# A minibinder against ribosomal protein uL23

The target is large ribosomal subunit protein uL23, from bacteria: MSTIYDVLRRPLITEKTNYQAGKLHQYVFEVADDATRTLVKDAVEKIFNVTVLRVNLINVPAKQSRRGRSRRVVVTREGYKKAIVTLAPEDSIPLFEGV

The starting binder: SRELYRIAHDLWNLRKMILYYRDGEGVSEREVADYIAGLRIRVERAGHEAQKRVFASLERMFRRVVAEKNQ

Predicted starting complex, target first:
């Protein structure tokens, strides 16, 4: 029911990912929890009209802490899945330029 | 600049809104037009030159999609 556009939830734009885009042709996105490498490749190619050489998926675990002596676990940041997308050298995604 | 990062994310949002509008996924032409109008002011005021080029490209894409749907 979700469209292929929903596979890519948002680009991750930070100083580190700007370096990855500028130096390594690697573009980082937060992706749907059920994303596969094939779905991410297809989504990026369709949205940006680029050629994807490789996709690496990484499950980033939730951040947790304990409060006092209660032993209750508090989630301070929800877990998410990210994709590192490597493009062909002639292609770029301009979302990371100028930041 | 934090505004440059916000503009970058908002350009991503605009691209998705145009695609949703094209594909009939619950975004109206007016919603896209209003988003463009608001973002234009911020891009002109504070955007990097590369972001101004991306914004112009997305405006052209939107106009093309509108023309195609009105055939």
């Amino acid at each position: 029911m979700s469209t292929i556009y929903d596979v890519l939830r948002r680009p991750l734009i930070t100083e580190k990912t700007n370096y990855q885009a500028g130096k390594l042709h690697q573009y980082v996105f937060e992706v749907a929890d059920d994303a596969t490498r094939t779905l991410v490749k297809d989504a990026v190619e369709k949205i940006f009209n680029v050629t994807v050489l490789r996709v690496n998926l990484i499950n980033v675990p939730a951040k947790q802490s304990r409060r006092g002596r209660s032993r209750r676990v508090v989630v301070t940041r929800e877990g998410y899945k990210k994709a590192i997308v490597t493009l062909a050298p002639e292609d770029s995604i301009p979302l990371f330029e100028g930041v | 600049s934090r505004e440059l990062y916000r503009i970058a994310h908002d350009l991503w949002n605009l691209r998705k809104m145009i695609l949703y509008y094209r594909d009939g996924e619950g975004v109206s032409e007016r919603e896209v037009a209003d988003y463009i109008a608001g973002l234009r002011i911020r891009v002109e005021r504070a955007g990097h030159e590369a972001q101004k080029r991306v914004f112009a490209s997305l405006e052209r894409m939107f106009r093309r999609v509108v023309a195609e749907k009105n055939q």

The binder lays its first helix across a hydrophobic patch formed by target Leu8, Pro11, Phe29, Ile47, Phe48 and Leu95. One end of that helix reaches target Ile13 and the other target Tyr5, while the third helix meets target Pro94 and Glu97.

All structures and binding effects here are computed and would need confirming by experiment. Each variant is built on and compared with the template, the best design so far, and its mutations carry forward only if it becomes the template.

## Variant 1

We change binder histidine 9 to tyrosine and lysine 16 to phenylalanine. The histidine rests on target Ile13, and the lysine hydrogen-bonds to the backbone of target Tyr5 and Leu8. The prediction flags a possible affinity loss. No reliable pose emerges, perhaps because phenylalanine cannot donate those hydrogen bonds.

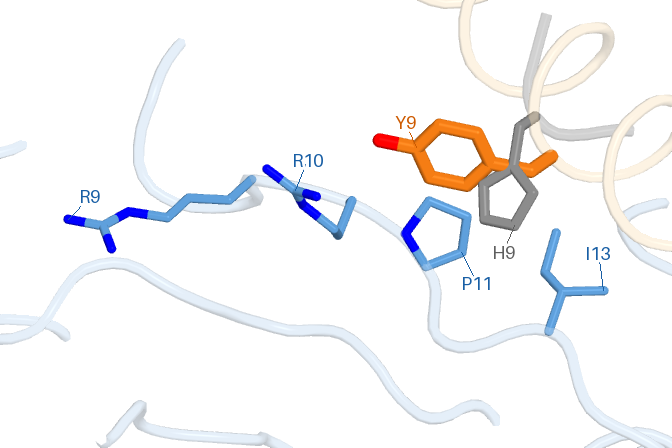
Histidine 9 (gray) to tyrosine (orange), with target Arg9, Arg10, Pro11 and Ile13 in blue. These views use one predicted model apiece and draw its polar contacts as dashes; the text counts only contacts that most of the models share.

## Variant 2

Binder histidine 9 goes to valine and tyrosine 20 to isoleucine. The histidine touches target Ile13, while the tyrosine lies against target Tyr5 and hydrogen-bonds to Asp6. The pair is predicted to strengthen binding greatly, and this becomes the template.

Val9 only grazes target Pro11 and Ile13, and Ile20 keeps the contact with target Tyr5. Binder Arg15 gains a hydrogen bond to the target's Ile47 backbone and binder Asp23 a salt bridge to target Lys46, though binder Arg22 loses its bond to target Tyr5. Either smaller side chain may let the helix seat better.

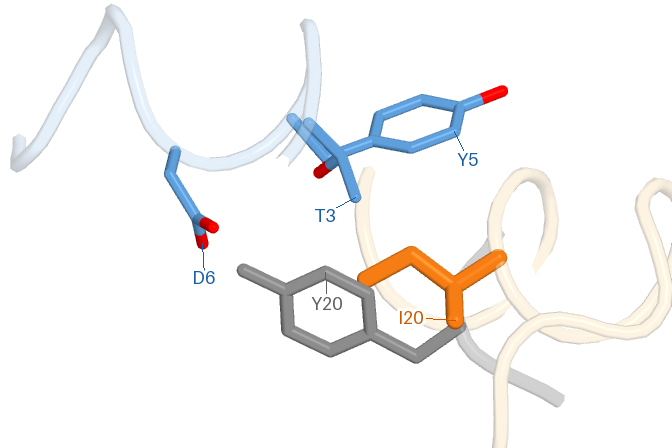
Tyrosine 20 to isoleucine, beside target Thr3, Tyr5 and Asp6.

## Variant 3

Binder arginine 22, close to the similarly charged target Lys46, goes to glutamine. Predicted affinity is reduced. Gln22 finds no lasting partner, and since relieving a repulsion ought to help, the contacts do not explain the loss.

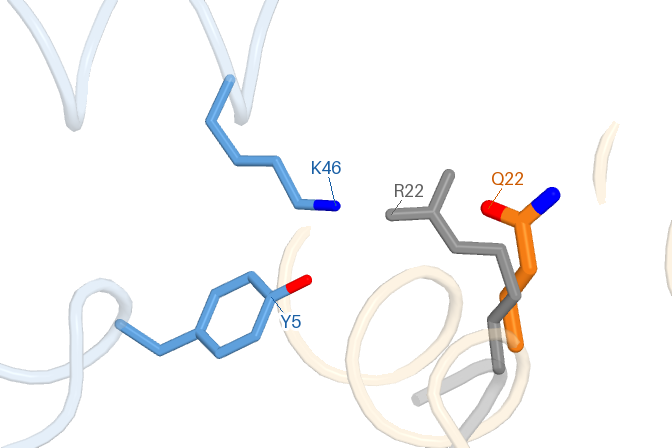
Arginine 22 to glutamine, with target Tyr5 and Lys46.

## Variant 4

We mutate binder leucine 11 to phenylalanine and arginine 15 to tryptophan. The leucine brushes target Leu95; the arginine lies on target Ile47 and Phe48, bonding to the former's backbone. The prediction flags a possible large affinity loss. The pose is uncertain, and two bulky rings may simply not fit here.

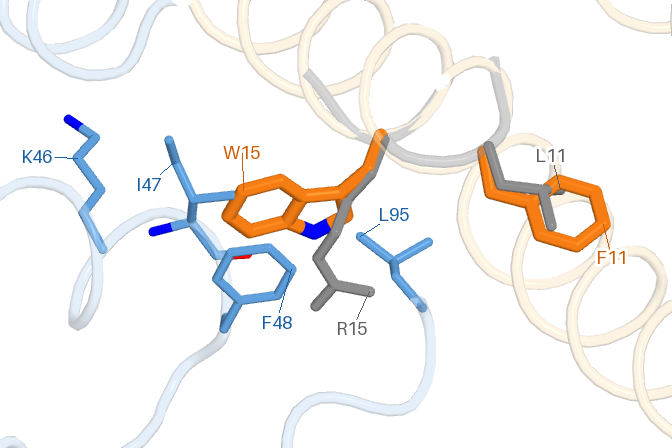
Arginine 15 to tryptophan and leucine 11 to phenylalanine, overlaid on the template's pose near target Ile47, Phe48 and Leu95.

## Variant 5

Binder lysine 16 goes to tyrosine and glutamine 51 to isoleucine. The lysine bonds to the target backbone, while the glutamine, on the third helix, skims target Glu97 and Val99. Together they greatly weaken modelled binding. The binder cannot be placed reliably, again possibly for want of the lysine's hydrogen bonds.

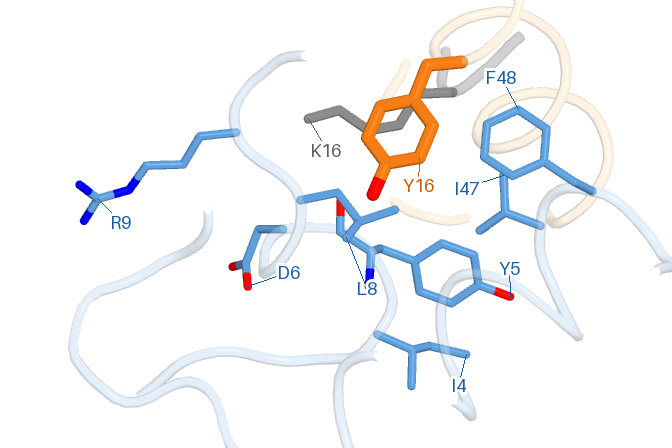
Lysine 16 to tyrosine, among target Tyr5, Leu8 and Ile47.

## Variant 6

We change binder arginine 22 to leucine and valine 54 to alanine. The arginine sits near target Lys46, and the valine against target Pro94. Computed affinity is sharply reduced. Neither replacement holds a contact, although binder His48 gains a hydrogen bond to the target's Gly98 backbone. Alanine is probably too short to reach the proline, but losing the arginine may also matter.

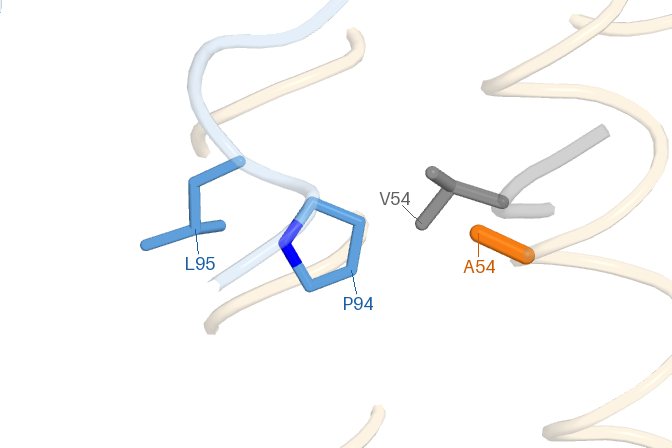
Valine 54 to alanine, opposite target Pro94 and Leu95.

## Variant 7

Binder glutamine 51, in glancing contact with target Glu97 and Val99, goes to tryptophan. This is flagged for a possible large loss of predicted affinity. No dependable pose results; there may be too little room for an indole beside the target's tail.

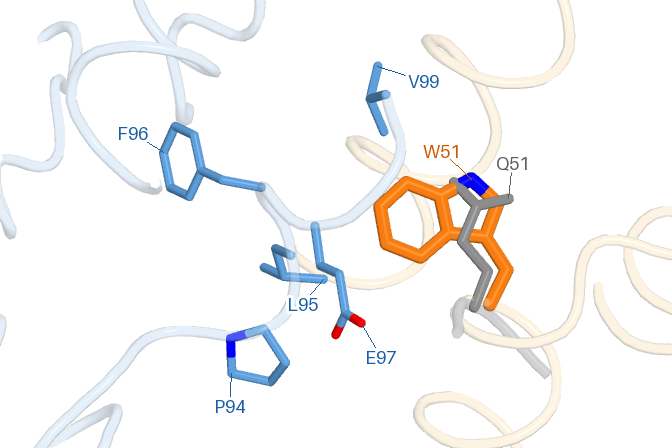
Glutamine 51 to tryptophan, near target Leu95, Glu97 and Val99.

## Variant 8

Binder isoleucine 20 goes to tyrosine and aspartate 23 to asparagine. Both touch target Tyr5, and the aspartate also hydrogen-bonds to it and pairs with target Lys46. The mutations are expected to weaken binding severely. The geometry is unresolved, but asparagine cannot keep the salt bridge, and the restored ring may hinder seating.

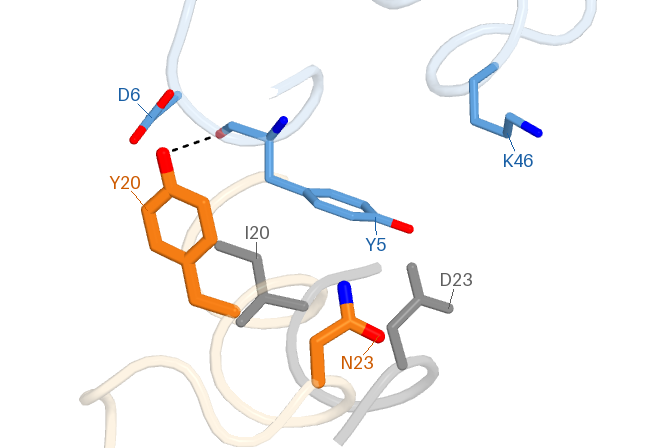
Aspartate 23 to asparagine and isoleucine 20 to tyrosine, overlaid on the template's pose by target Tyr5, Asp6 and Lys46.

## Variant 9

We mutate binder tryptophan 12 to valine. The tryptophan covers the target's whole central patch and its Arg10. Predicted affinity is improved, making this the template.

Val12 reaches only target Pro11, Phe48 and Leu95, but binder Val9, Leu11 and Lys16 now settle against target Pro11, Leu95 and Ile47, respectively. Binder Arg15 loses its backbone hydrogen bond. For all its contacts, the indole may have been propping its neighbours off the surface.

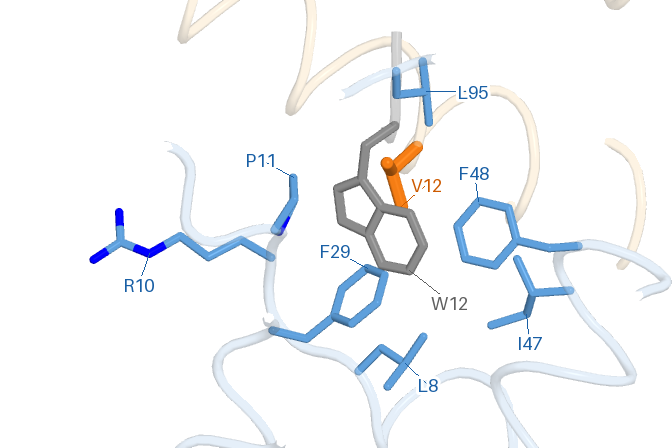
Tryptophan 12 to valine, facing target Pro11, Phe29, Phe48 and Leu95.

## Variant 10

Binder leucine 4 goes to tyrosine and arginine 15 to lysine. The leucine grazes target Gly98 and Val99; the arginine spans target Ile47 and Phe48. The prediction flags a possible steep fall in affinity. Tyr4 hydrogen-bonds to the backbone of target Glu97 and Gly98, but Lys15 misses target Phe48. That lost packing may outweigh new bonds at the rim.

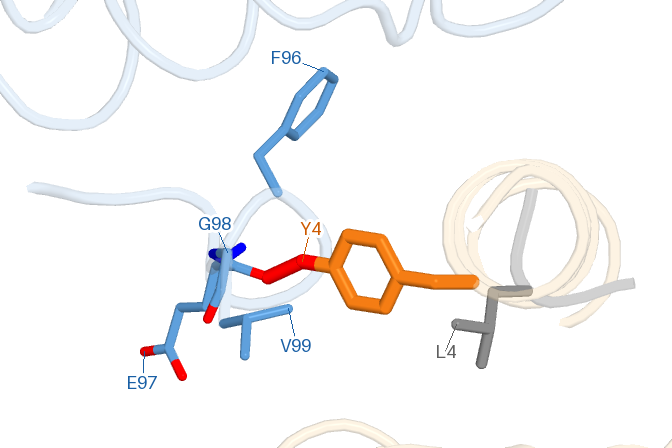
Leucine 4 to tyrosine, alongside target Glu97, Gly98 and Val99.

## Variant 11

We change binder leucine 19 to aspartate and isoleucine 20 to phenylalanine. Both lean on target Tyr5, the leucine also on target Ile47. The pair greatly weakens computed binding. No convincing pose appears; burying a carboxylate would be costly, and the ring may add crowding.

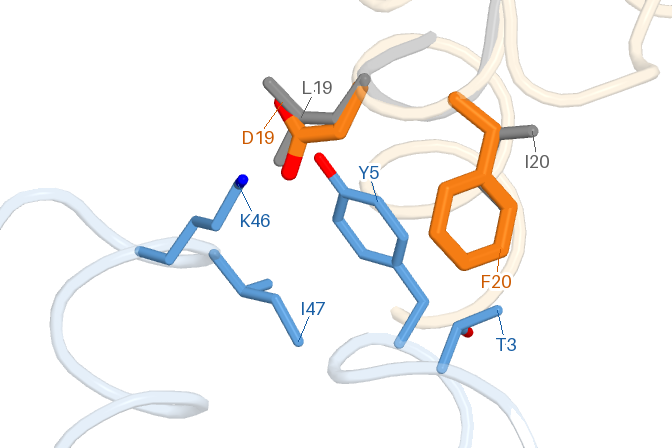
Isoleucine 20 to phenylalanine and leucine 19 to aspartate, overlaid on the template's pose near target Tyr5 and Ile47.

## Variant 12

Binder isoleucine 20 goes to lysine and, in a loop, histidine 48 to aspartate. They contact target Tyr5 and Gly98, respectively. Modelled affinity is reduced. Lys20 adds a salt bridge to target Asp6, and Asp48 meets target Glu97. Those neighbouring acids may repel, and binder Lys16 also loses its bond to target Tyr5.

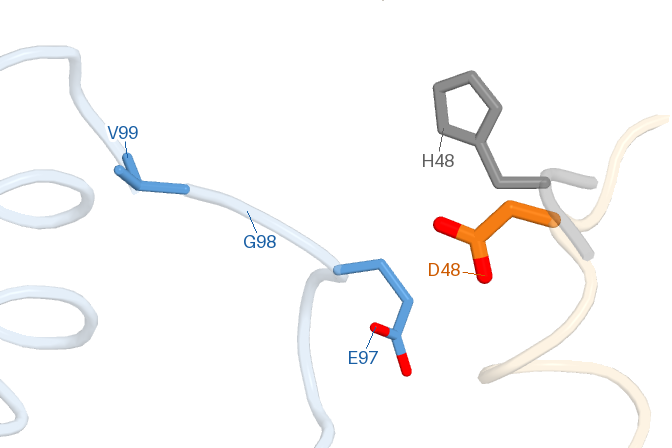
Histidine 48 to aspartate, by target Glu97, Gly98 and Val99.

## Variant 13

We mutate binder leucine 11 to glutamate and arginine 53 to phenylalanine. The leucine rests on target Leu95, and the arginine brushes target Glu97. The prediction flags a possible large affinity loss. Neither new residue engages the target steadily, and binder Val54 also leaves target Leu95, so lost hydrophobic cover is a plausible cause.

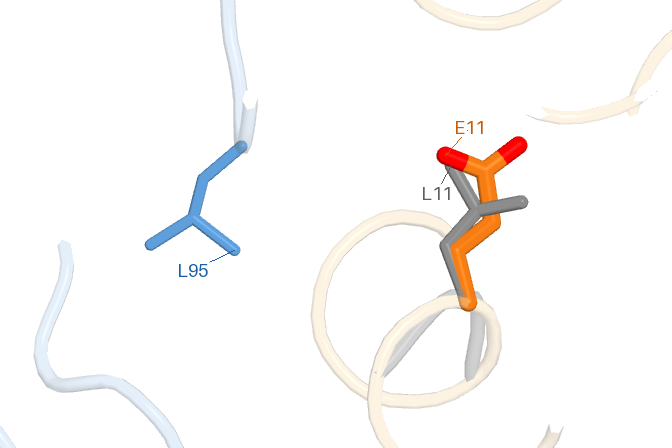
Leucine 11 to glutamate, opposite target Leu95.

## Variant 14

Binder glutamate 25, a loop residue just reaching target Thr3 and Tyr5, goes to serine. This leaves predicted binding essentially unchanged, and the template stays. Serine makes no persistent contact, suggesting that the glutamate contributes little.

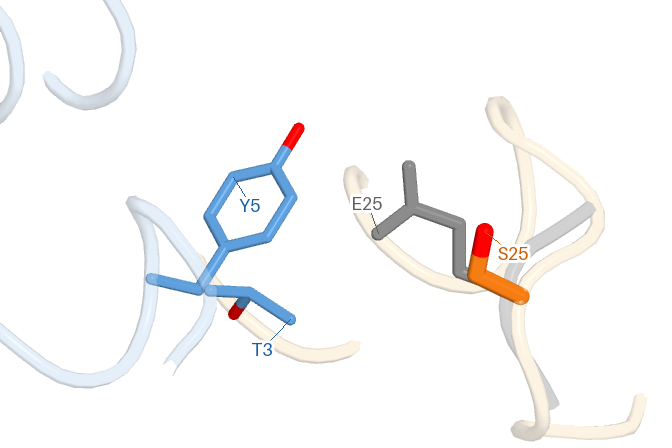
Glutamate 25 to serine, near target Thr3 and Tyr5.

## Variant 15

Binder valine 12 goes to phenylalanine and glutamate 25 to leucine. The valine touches target Pro11, Phe48 and Leu95; the glutamate skims target Thr3 and Tyr5. Computed affinity is improved, and this becomes the template.

Phe12 extends the contact to target Leu8, Arg10 and Phe29, Leu25 lies on target Tyr5, and binder Arg15 regains its backbone bond. A single ring may fill the patch without tryptophan's bulk, though either mutation could account for the gain.

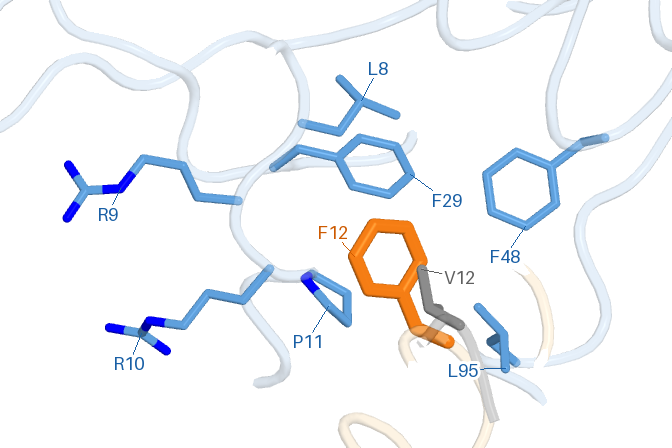
Valine 12 to phenylalanine, among target Leu8, Pro11, Phe29, Phe48 and Leu95.

## Variant 16

We change binder leucine 4 to valine and lysine 16 to proline. The leucine grazes target Val99, while the lysine bonds to the target backbone. The prediction flags a possible severe affinity loss. There is no trustworthy pose; proline removes those bonds and probably distorts the helix.

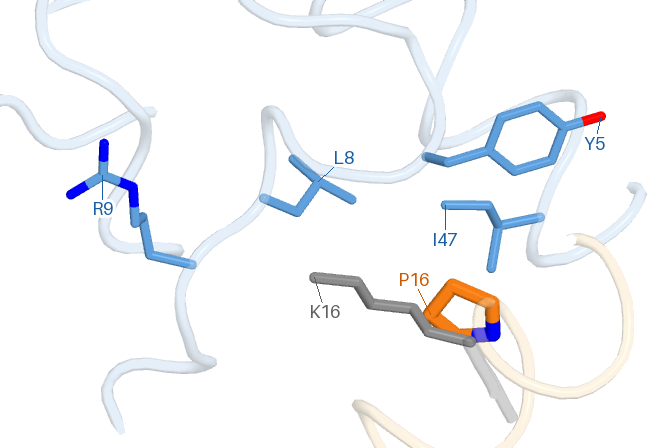
Lysine 16 to proline, with target Tyr5, Leu8, Arg9 and Ile47.

## Variant 17

Binder tyrosine 5, lying on target Ile13 and Val99, goes to tryptophan. This leaves modelled binding about the same and is not kept. Trp5 adds target Thr14, and binder Leu4 and Gln51 close on target Val99, but extra packing at this edge seems to count for little.

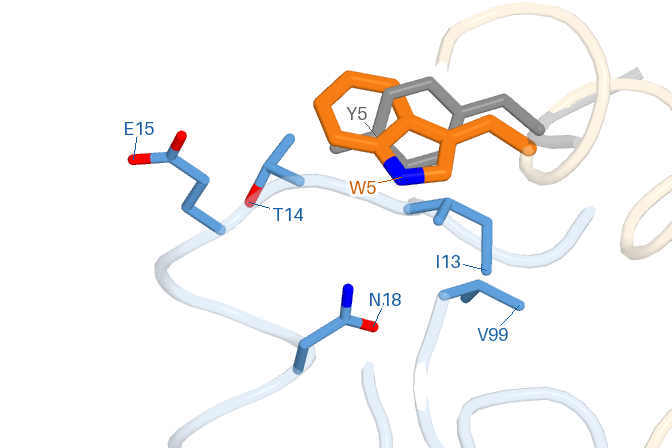
Tyrosine 5 to tryptophan, beside target Ile13, Thr14 and Val99.

## Variant 18

Binder phenylalanine 12 goes to aspartate and leucine 25 to serine. They cover the central patch and target Tyr5, respectively. Predicted affinity is greatly reduced. The binder finds no clear pose, plausibly because a charge now faces the hydrophobic centre, though losing the leucine may contribute.

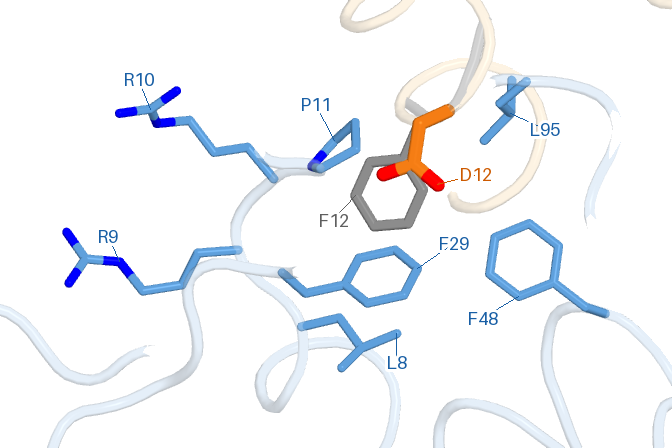
Phenylalanine 12 to aspartate, overlaid on the template's pose facing target Pro11, Phe29, Phe48 and Leu95.

## Variant 19

We mutate binder valine 9 to glutamate and glycine 38 to aspartate. The valine touches target Pro11; the glycine, on the second helix, has no steady partner. The prediction suggests little or no affinity change, so the template stands. Glu9 keeps that contact and forms a salt bridge with target Arg10, while Asp38 stays unengaged. The cost of shedding water may cancel the bridge's benefit.

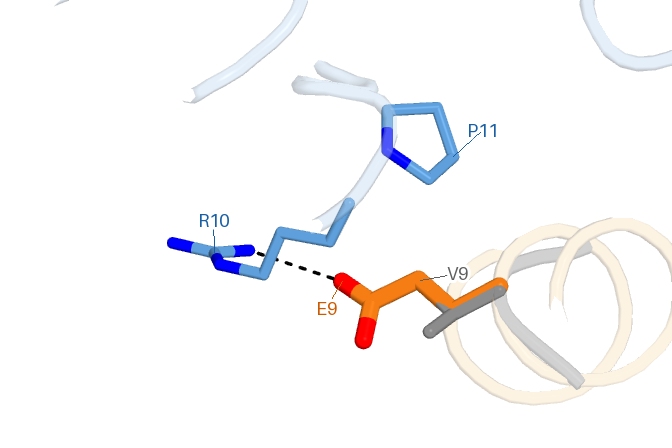
Valine 9 to glutamate, next to target Arg10 and Pro11.

## What the target wants

The best design is variant 15, with a confidently modelled interface and far better predicted binding than the start: SRELYRIAVDLFNLRKMILIYRDGLGVSEREVADYIAGLRIRVERAGHEAQKRVFASLERMFRRVVAEKNQ

It carries histidine 9 to valine, tryptophan 12 to phenylalanine, tyrosine 20 to isoleucine and glutamate 25 to leucine.

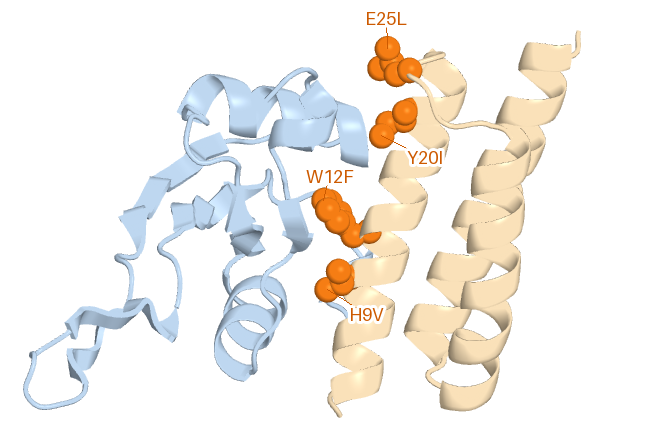
The final complex, target pale blue and binder pale orange, with side chains that differ from the start as orange spheres.

The predictions favor a hydrophobic residue smaller than tryptophan at binder position 12, flanked by Arg15 and Lys16 donating hydrogen bonds to the target backbone. Around target Tyr5, they favor aliphatic side chains at binder positions 19, 20 and perhaps 25, with aspartate at 23. They also favor keeping binder Val54 against target Pro94 and, for unclear reasons, binder Arg22. Binder positions 5 and 9 allow some variation.

Many mutations come paired, so individual blame is tentative. Still, the predictions argue against a binder with acids at 11, 12 or 19, rings at 15, 16 or 20, or tryptophan at 51.